# Mutating a minibinder against a head-tail adaptor protein

The target was a head-tail adaptor protein, or possibly one domain of it: MSNPLYTRLQATAKRLIEKYGQAGNIRRIAPPDPVTGGDGTPTDYPVKLVPMTYDQRYVDGSNVRASDRQLYISSVGLAIKPTVGDQAVTADGVTYHIIAADPNNYDGITDVVFIVQGRTNP

The starting minibinder: SSIARALYALFALAERAGVSDEEFATDLVFTDDASEDEREKYFRQIAEAVENDPRFRSRFAARLRLLRYLASRYGSEKKRRVYREILERIRR

A model of the two together, with the target as the first chain:
Amino acid sequence: MSNPLYTRLQATAKRLIEKYGQAGNIRRIAPPDPVTGGDGTPTDYPVKLVPMTYDQRYVDGSNVRASDRQLYISSVGLAIKPTVGDQAVTADGVTYHIIAADPNNYDGITDVVFIVQGRTNP
Amino acid sequence: SSIARALYALFALAERAGVSDEEFATDLVFTDDASEDEREKYFRQIAEAVENDPRFRSRFAARLRLLRYLASRYGSEKKRRVYREILERIRR
Repeated sequence: MSNPLYTRLQATAKRLIEKYGQAGNIRRIAPPDPVTGGDGTPTDYPVKLVPMTYDQRYVDGSNVRASDRQLYISSVGLAIKPTVGDQAVTADGVTYHIIAADPNNYDGITDVVFIVQGRTNP
Repeated sequence: SSIARALYALFALAERAGVSDEEFATDLVFTDDASEDEREKYFRQIAEAVENDPRFRSRFAARLRLLRYLASRYGSEKKRRVYREILERIRR
């Protein structure tokens, strides 16, 4: 049985992100139709998120770039689990490719909060 | 512990977002539907996680404020005095 404290922590994360964050989207692009080709079809999932800069001491231009953002994304009400290959779109319209994702799931059931590393295209 | 890892994520969010420590501690401990027994259980779990996890050593100020707030809400006078003494030693 899951410790109910994880559900309470999830709710706290939701409240903080809603209060101090911004509206955005997680964008998942389906593969192109193998018959017709073309670009994949994007689906946007509305979220609340807080974009943050990385500590400059850890910026090395390879694993962490100055333009990367650490994005805290509320897990409550989100139909998908953001993962590598998805995109995060912030309120100002900037698109970040998700290159790392942590659901903060310690009981196998509760995604407390998604913390993702987002990178703009080179 | 697993609780400490989840809690650290929330501390990091609150600190970077500029959330006041009183507001954060209030959100963390108080729930609309929690009984007094449930609040005491959450207090103990949070206090143990903060006290015993090395990740929180560098986040000392937030831990001190959280423990002080929880001690003022859920302890007997003797327990509150003990928590205040611990917090004073840690602040040095």

Every structure and outcome here is a computer model's prediction, and none was measured in a lab.

1. A6Y + E23D + Y42W. The binder's Ala6 sat against target Tyr6 and Tyr106, its Glu23 made a salt bridge to target Lys19 and a hydrogen bond to Tyr20, and its Tyr42 lay on target Leu5 and Arg8. Predicted affinity decreased sharply. The model could not place this mutant reliably. A tyrosine may not fit where alanine did, and aspartate has less reach than glutamate, but neither effect was isolated.

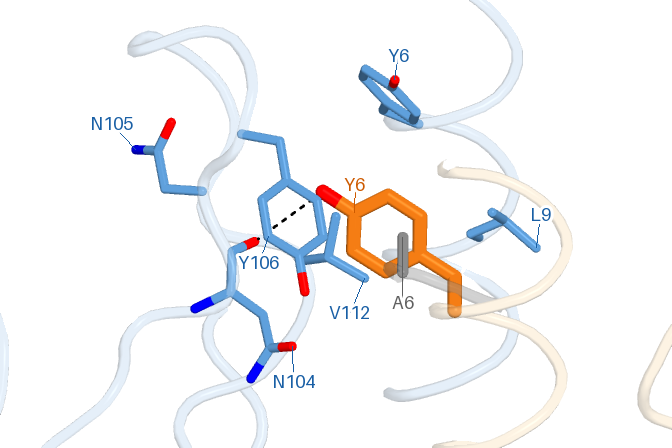
A6Y near target Tyr6 and Tyr106, with the old side chain gray, the new one orange and target residues blue. Only one of the repeated predictions is pictured each time, with dashes for its possible hydrogen bonds; only those that persist from model to model count as bonds in the text.

2. R5N + L7R + D33G. On the binder's first helix, Arg5 leaned on target Tyr106 and Leu7 on target Leu9, while its loop residue Asp33 had no lasting partner. The combination was predicted to be severely damaging. No dependable complex emerged, though putting a charge beside the hydrophobic Leu9 is a plausible cause.

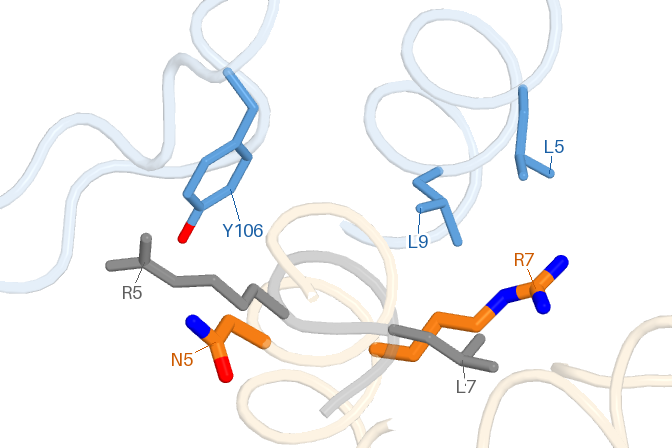
L7R and R5N with target Leu5, Leu9 and Tyr106.

3. L7F + A12S + E23R. In the parent, Leu7 met target Leu9, Ala12 grazed target Tyr72, and Glu23 held target Lys19 and Tyr20. Computed binding went down. The new Phe7 and Ser12 made only faint contact, and binder Ile3 lost its backbone hydrogen bond to target Tyr6. Arg23 put a positive charge beside target Lys19, probably turning attraction into repulsion.

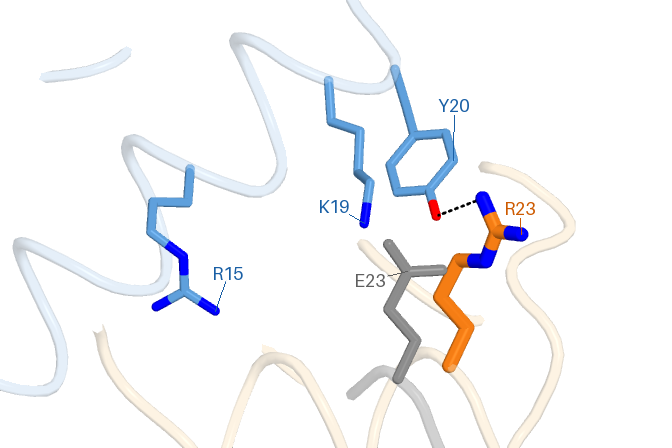
E23R with target Arg15, Lys19 and Tyr20.

4. L7Y + A17G + L28V. The binder's Leu7 and Ala17 rested on target Leu9 and Tyr20 respectively, and its Leu28, in the second helix, brushed target Leu9 and Thr12. This mutant scored below the parent. Tyr7 kept its partner, but Gly17 hardly reached Tyr20. Val28 met target Leu16, which binder Val19 and Phe24 let go, and binder Arg16 lost its hydrogen bond to target Gln70. Contacts gained elsewhere apparently did not make up for this.

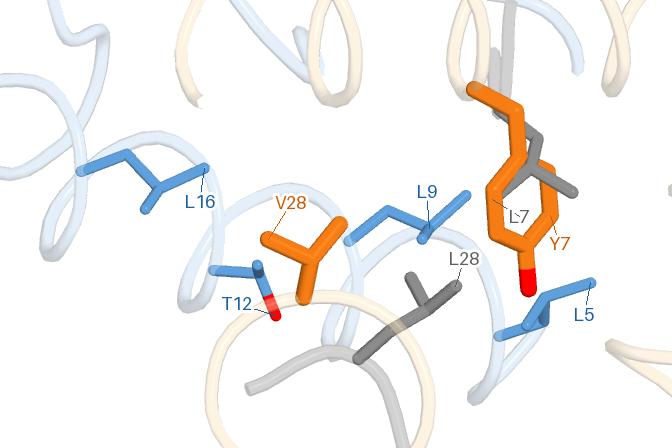
L28V and L7Y with target Leu5, Leu9, Thr12 and Leu16.

5. V19F + Q45N. Val19, in the loop after the binder's first helix, touched target Leu16 and Tyr20, and Gln45, in its third helix, touched target Leu5. Computed binding fell steeply. With no trustworthy pose to inspect, this result alone could not separate the bulkier ring from the shorter amide.

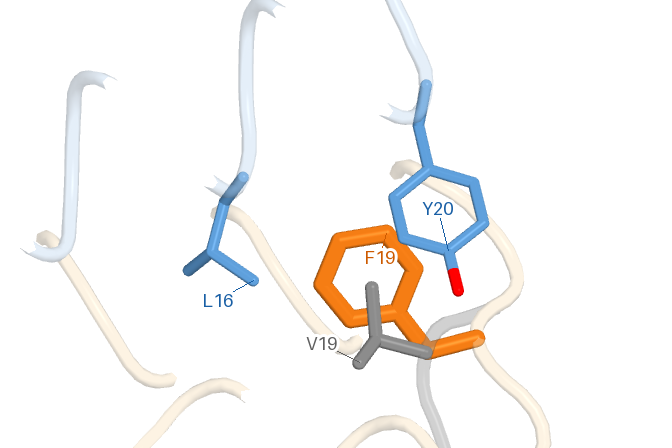
V19F beside target Leu16 and Tyr20.

6. I3A + R16Y + F24H. The binder's Ile3 covered target Leu5 and Tyr6, its Arg16 lay along target Met52 and hydrogen-bonded to Gln70, and its Phe24 met target Leu16. The mutant scored far below the parent. Its placement was uncertain, but trimming one hydrophobic side chain, making another polar and removing the arginine could have weakened several sites at once.

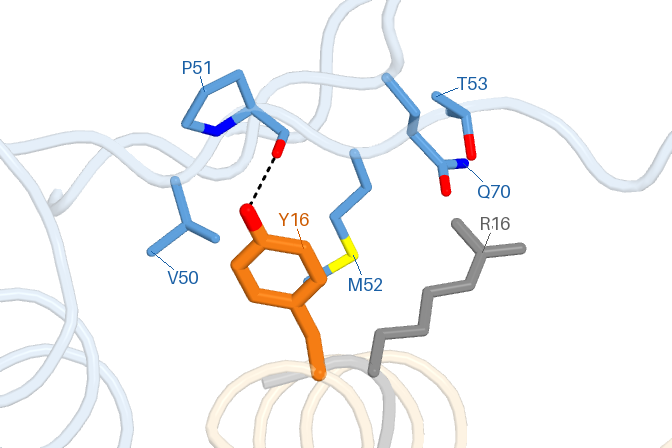
R16Y with target Val50, Met52, Thr53 and Gln70.

7. R5D + V19F. The parent's Arg5 contacted target Tyr106, and its Val19 contacted target Leu16 and Tyr20. The pair was predicted to be tolerated, with no real gain, so the parent stayed. Both new residues kept the same partners, suggesting that position 5 did not need a positive charge. Since Phe19 fitted here, suspicion for mutant 5 shifted toward Q45N or that particular pairing.

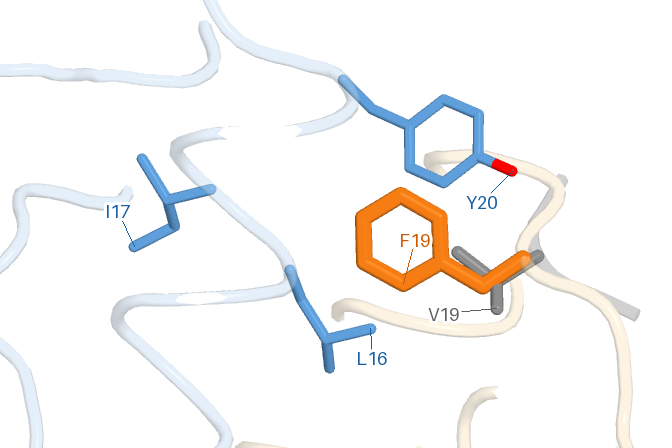
V19F with target Leu16, Ile17 and Tyr20.

8. A9G + A12G + L13I. The binder's Ala9 skimmed target Tyr72, Asn104, Val113 and Ile115, and its Ala12 skimmed Tyr72. Its Leu13 nestled among target Leu16, Ile17, Val50 and Tyr72. Predicted affinity decreased. Of those partners, Ile13 retained only Tyr72, and binder Ala6 came away from target Tyr6 and Tyr106, although binder Arg5 found target Asp102. Isoleucine's branch near the backbone may fit this hollow poorly, and glycines tend to loosen a helix.

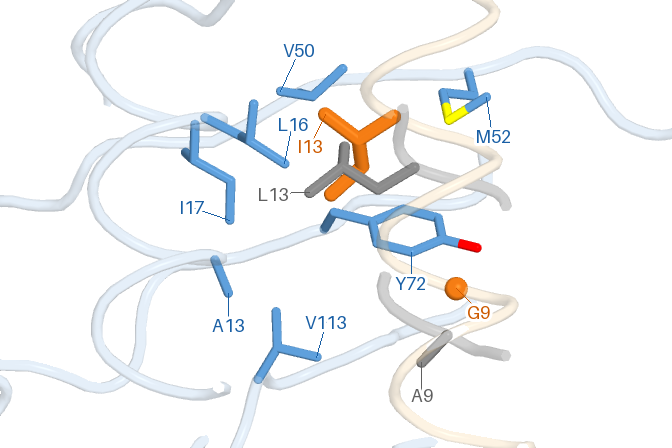
L13I and A9G with target Leu16, Ile17, Val50, Tyr72 and Val113.

9. L13Y + V19L. The parent's Leu13 filled the hollow formed by target Leu16, Ile17, Val50 and Tyr72, and its Val19 lay on target Leu16 and Tyr20. These mutations were predicted to be very damaging. The model found no convincing arrangement. As position 19 had accepted phenylalanine, crowding by the large, polar-tipped Tyr13 seemed the likelier problem.

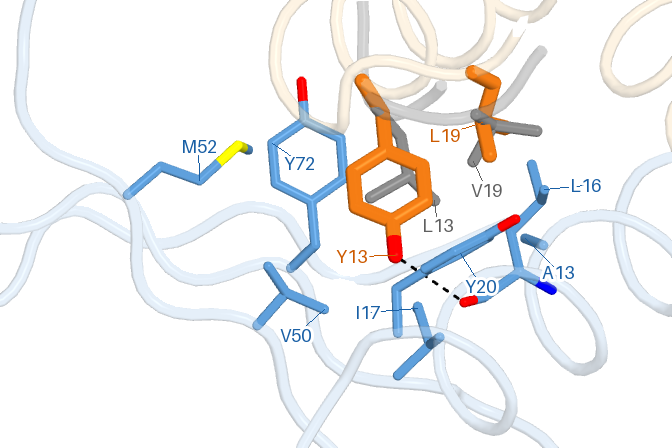
L13Y and V19L with target Leu16, Ile17, Tyr20, Val50 and Tyr72.

10. L10F + D27W. The binder's Leu10 lay against Leu9, Thr12 and Ala13 of the target's helix, while its Asp27 lightly touched target Thr12, Arg15 and Leu16. Computed binding went down a long way. The complex was too uncertain to interpret, but two added aromatic side chains may have held the helices apart.

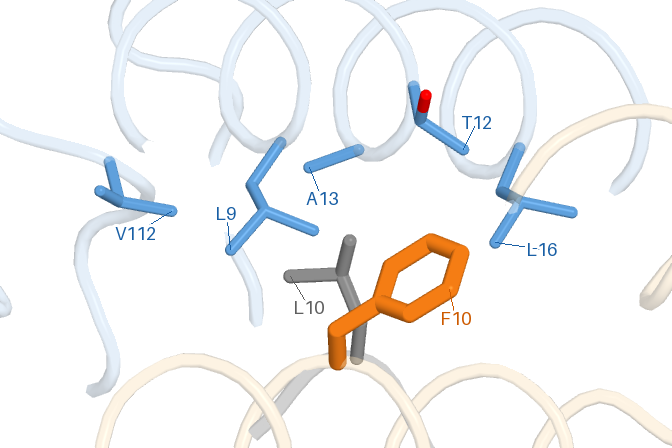
L10F with target Leu9, Thr12, Ala13 and Leu16.

11. R5V + L28R + T31Y. Binder Arg5 rested on target Tyr106, binder Leu28 grazed target Leu9 and Thr12, and the binder's loop residue Thr31 grazed target Arg8. The result scored well below the parent, a large drop. No pose was credible. One possibility is that the new Arg28 was unwelcome near the positive target Arg8.

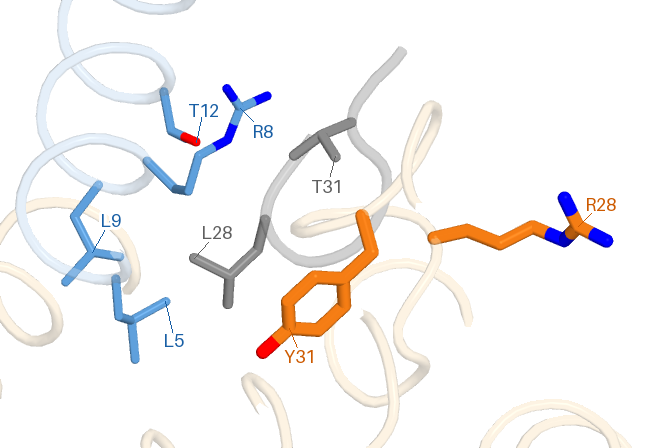
L28R and T31Y, overlaid on the parent's pose, with target Leu5, Arg8, Leu9 and Thr12.

12. R16Y + V19S + E22S. In the parent, Arg16 engaged target Met52 and Gln70, Val19 touched target Leu16 and Tyr20, and Glu22 had no regular contact. Predicted affinity went down. Tyr16 settled on target Val50 and Met52 without the bond to Gln70, and Ser19 kept only Tyr20. Those losses probably outweighed the gains, which included a hydrogen bond from binder Thr31 to target Arg8.

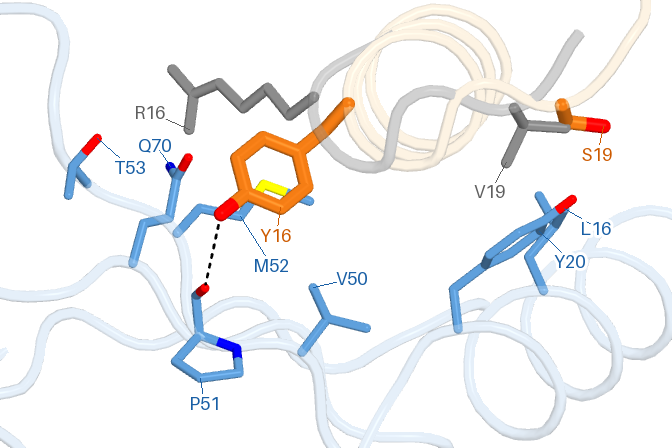
R16Y and V19S with target Leu16, Tyr20, Val50, Met52 and Gln70.

13. Y8W + V29L + T31G. The binder's Tyr8 and Val29 made no consistent contact with the target, and its Thr31 only brushed target Arg8. The combination was predicted to be advantageous and became the new parent. Trp8 still had no partner, while Leu29 and Gly31 just reached target Arg8 and Arg15 respectively. Such light contacts do not explain the gain. Glycine may have let the loop settle differently, but no mutation was tested alone.

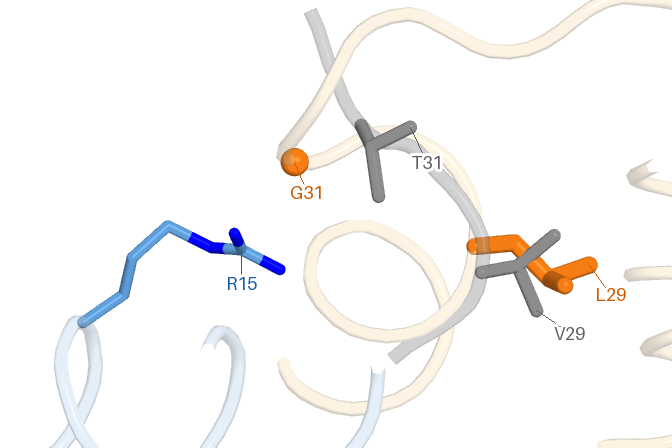
T31G and V29L near target Arg15, with the old binder overlaid on the new pose.

14. L7M + V19I + D27P. In the new parent, Leu7 grazed target Leu9 and Val19 rested on target Tyr20, while Asp27 held target Arg15 through a salt bridge and a backbone hydrogen bond. Computed binding decreased. Met7 sat more firmly on Leu9 and Ile19 added target Leu16, but Pro27 scarcely met Arg15. The salt bridge to target Arg8 also passed from binder Asp32 to Asp33. Proline, uncharged and disruptive in helices, was the likeliest liability.

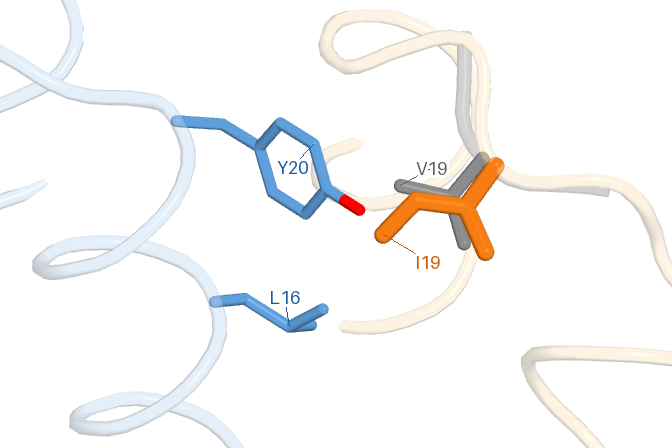
V19I beside target Leu16 and Tyr20.

15. A12D + Y42W. The binder's Ala12 lightly touched target Met52 and Tyr72, and its Tyr42 covered target Leu5 and Arg8. Predicted affinity increased, and both mutations were carried forward. Asp12 hydrogen-bonded to Tyr72, Trp42 kept the same partners, and binder Asp32 gained a salt bridge to target Arg15. A few contacts faded, including binder Ala17 with target Tyr20. The new polar bonds may have driven the gain, and Y42W now looked an unlikely sole cause of mutant 1's collapse.

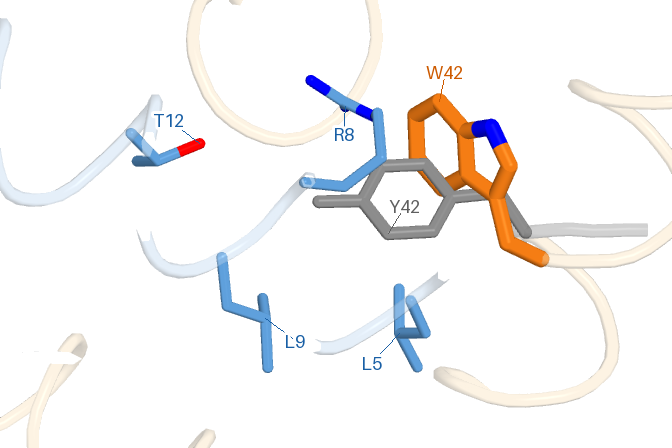
Y42W with target Leu5, Arg8, Leu9 and Thr12.

16. S2N + A9K. The parent's Ser2 touched target Tyr106, and its Ala9 loosely faced target Tyr72, Asn104, Val113 and Ile115. Computed binding was essentially unchanged, and neither mutation was kept. Asn2 stayed on Tyr106, while Lys9 formed a salt bridge with target Asp102, hydrogen-bonded to Asn104 and lay against Ile115. The cost of immobilizing a lysine and stripping away its water may have cancelled the benefit.

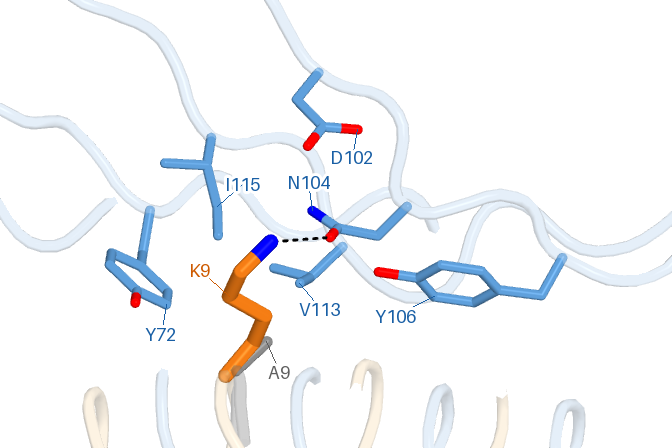
A9K with target Tyr72, Asp102, Asn104 and Ile115.

17. L28A + D32S. The backbone of binder Leu28 hydrogen-bonded to target Arg8, and binder Asp32 formed salt bridges with target Arg8 and Arg15. The pair was predicted to be damaging. Ala28's backbone switched to Arg15, Ser32 had no stable partner, and binder Asp27 lost its own bridge to Arg15. Binder Ile3 also lost its bond to target Tyr6. Removing an acid from between the arginines probably unsettled this region, though the smaller Ala28 may have contributed.

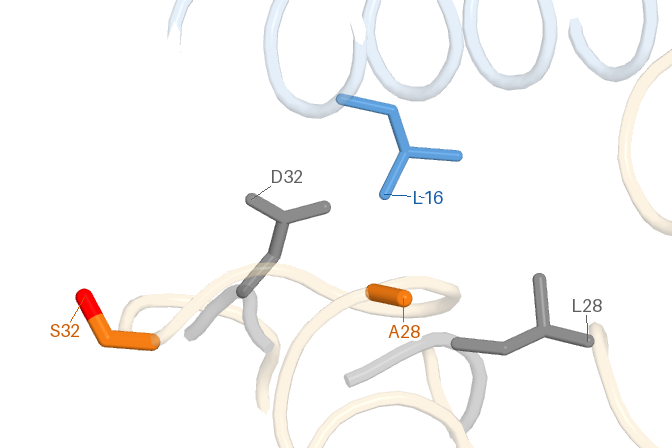
L28A and D32S with target Leu16, the old binder overlaid on the new pose.

18. D12G + E23M. Binder Asp12 hydrogen-bonded to target Tyr72, and binder Glu23 lay against target Lys19 and Tyr20, with a salt bridge to one and a hydrogen bond to the other. The mutant scored below the parent. Gly12 and Met23 only brushed those partners. Neither has a carboxylate to make the old bonds, which likely accounted for the decline.

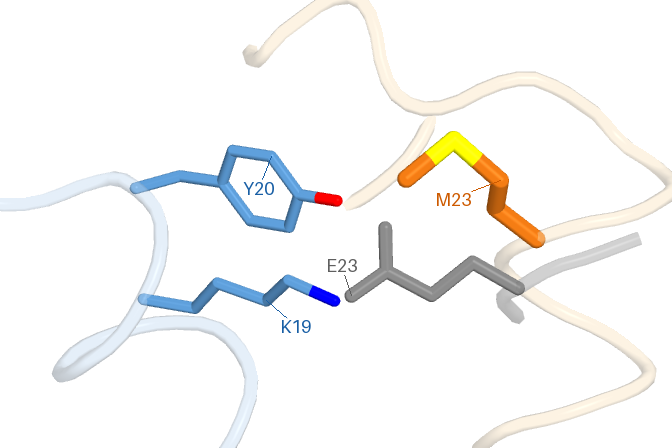
E23M beside target Lys19 and Tyr20.

19. L10F + E23K + I90V. The parent's Leu10 sat on target Thr12 and Ala13, its Glu23 paired with target Lys19 and Tyr20, and its Ile90, in the last helix, had no persistent contact. Predicted affinity decreased greatly. Phe10 reached target Leu9 and Leu16 as well, but binder Ala6 left target Tyr6 and Tyr106, and binder Ile3 lost its backbone bond. Lys23 faced the like-charged target Lys19. Repulsion and a displaced first helix are both plausible, and would fit the earlier results with E23R and L10F.

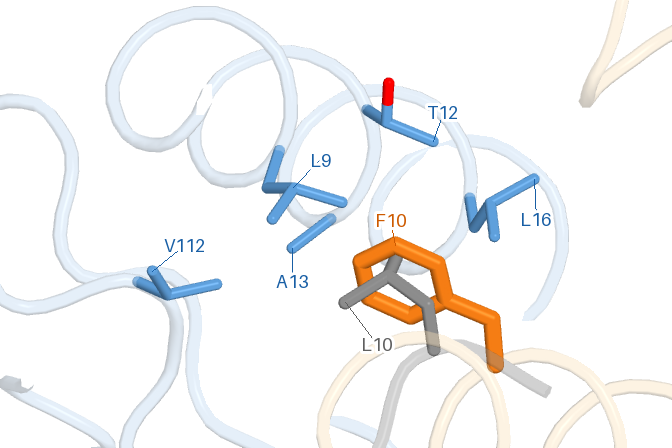
L10F among target Leu9, Thr12, Ala13 and Leu16.

The best design was mutant 15, which carried Y8W + A12D + V29L + T31G + Y42W. It scored far above the starting design, with a confidently predicted interface: SSIARALWALFDLAERAGVSDEEFATDLLFGDDASEDEREKWFRQIAEAVENDPRFRSRFAARLRLLRYLASRYGSEKKRRVYREILERIRR

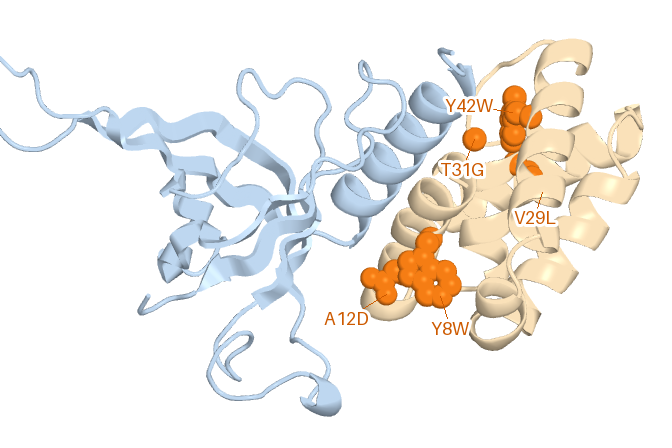
The whole final complex, with the target pale blue, the binder pale orange and side chains that differ from the start as orange spheres.

For this target, the predictions favored a close-fitting hydrophobic center. On the binder's first helix, that meant Ile3 against target Leu5 and Tyr6, a small Ala6 against Tyr6 and Tyr106, Leu7 on Leu9, Leu10 on Thr12 and Ala13, and Leu13 among Leu16, Ile17, Val50 and Tyr72. Binder Val19 and Phe24 added cover for target Leu16, and an aromatic residue at binder position 42 lay over target Leu5 and Arg8.

Around that center, the predictions favored acids: binder Glu23 for target Lys19 and Tyr20, binder Asp27 and Asp32 for target Arg15 and Arg8, and binder Asp12 for target Tyr72. Binder Arg16 supplied hydrogen bonds to target Gln70 and the backbone of Thr53. Binder positions 2, 5, 9 and 19 accepted some substitutions without a net gain.

The predictions disfavored mutants with aromatic rings at binder positions 6, 10 or 13, a positive charge at 23, glycine at 12, or the loss of the acids at 27 and 32. Because mutations always came in groups, these preferences are inferences, best supported where a pattern recurred, as it did at position 23.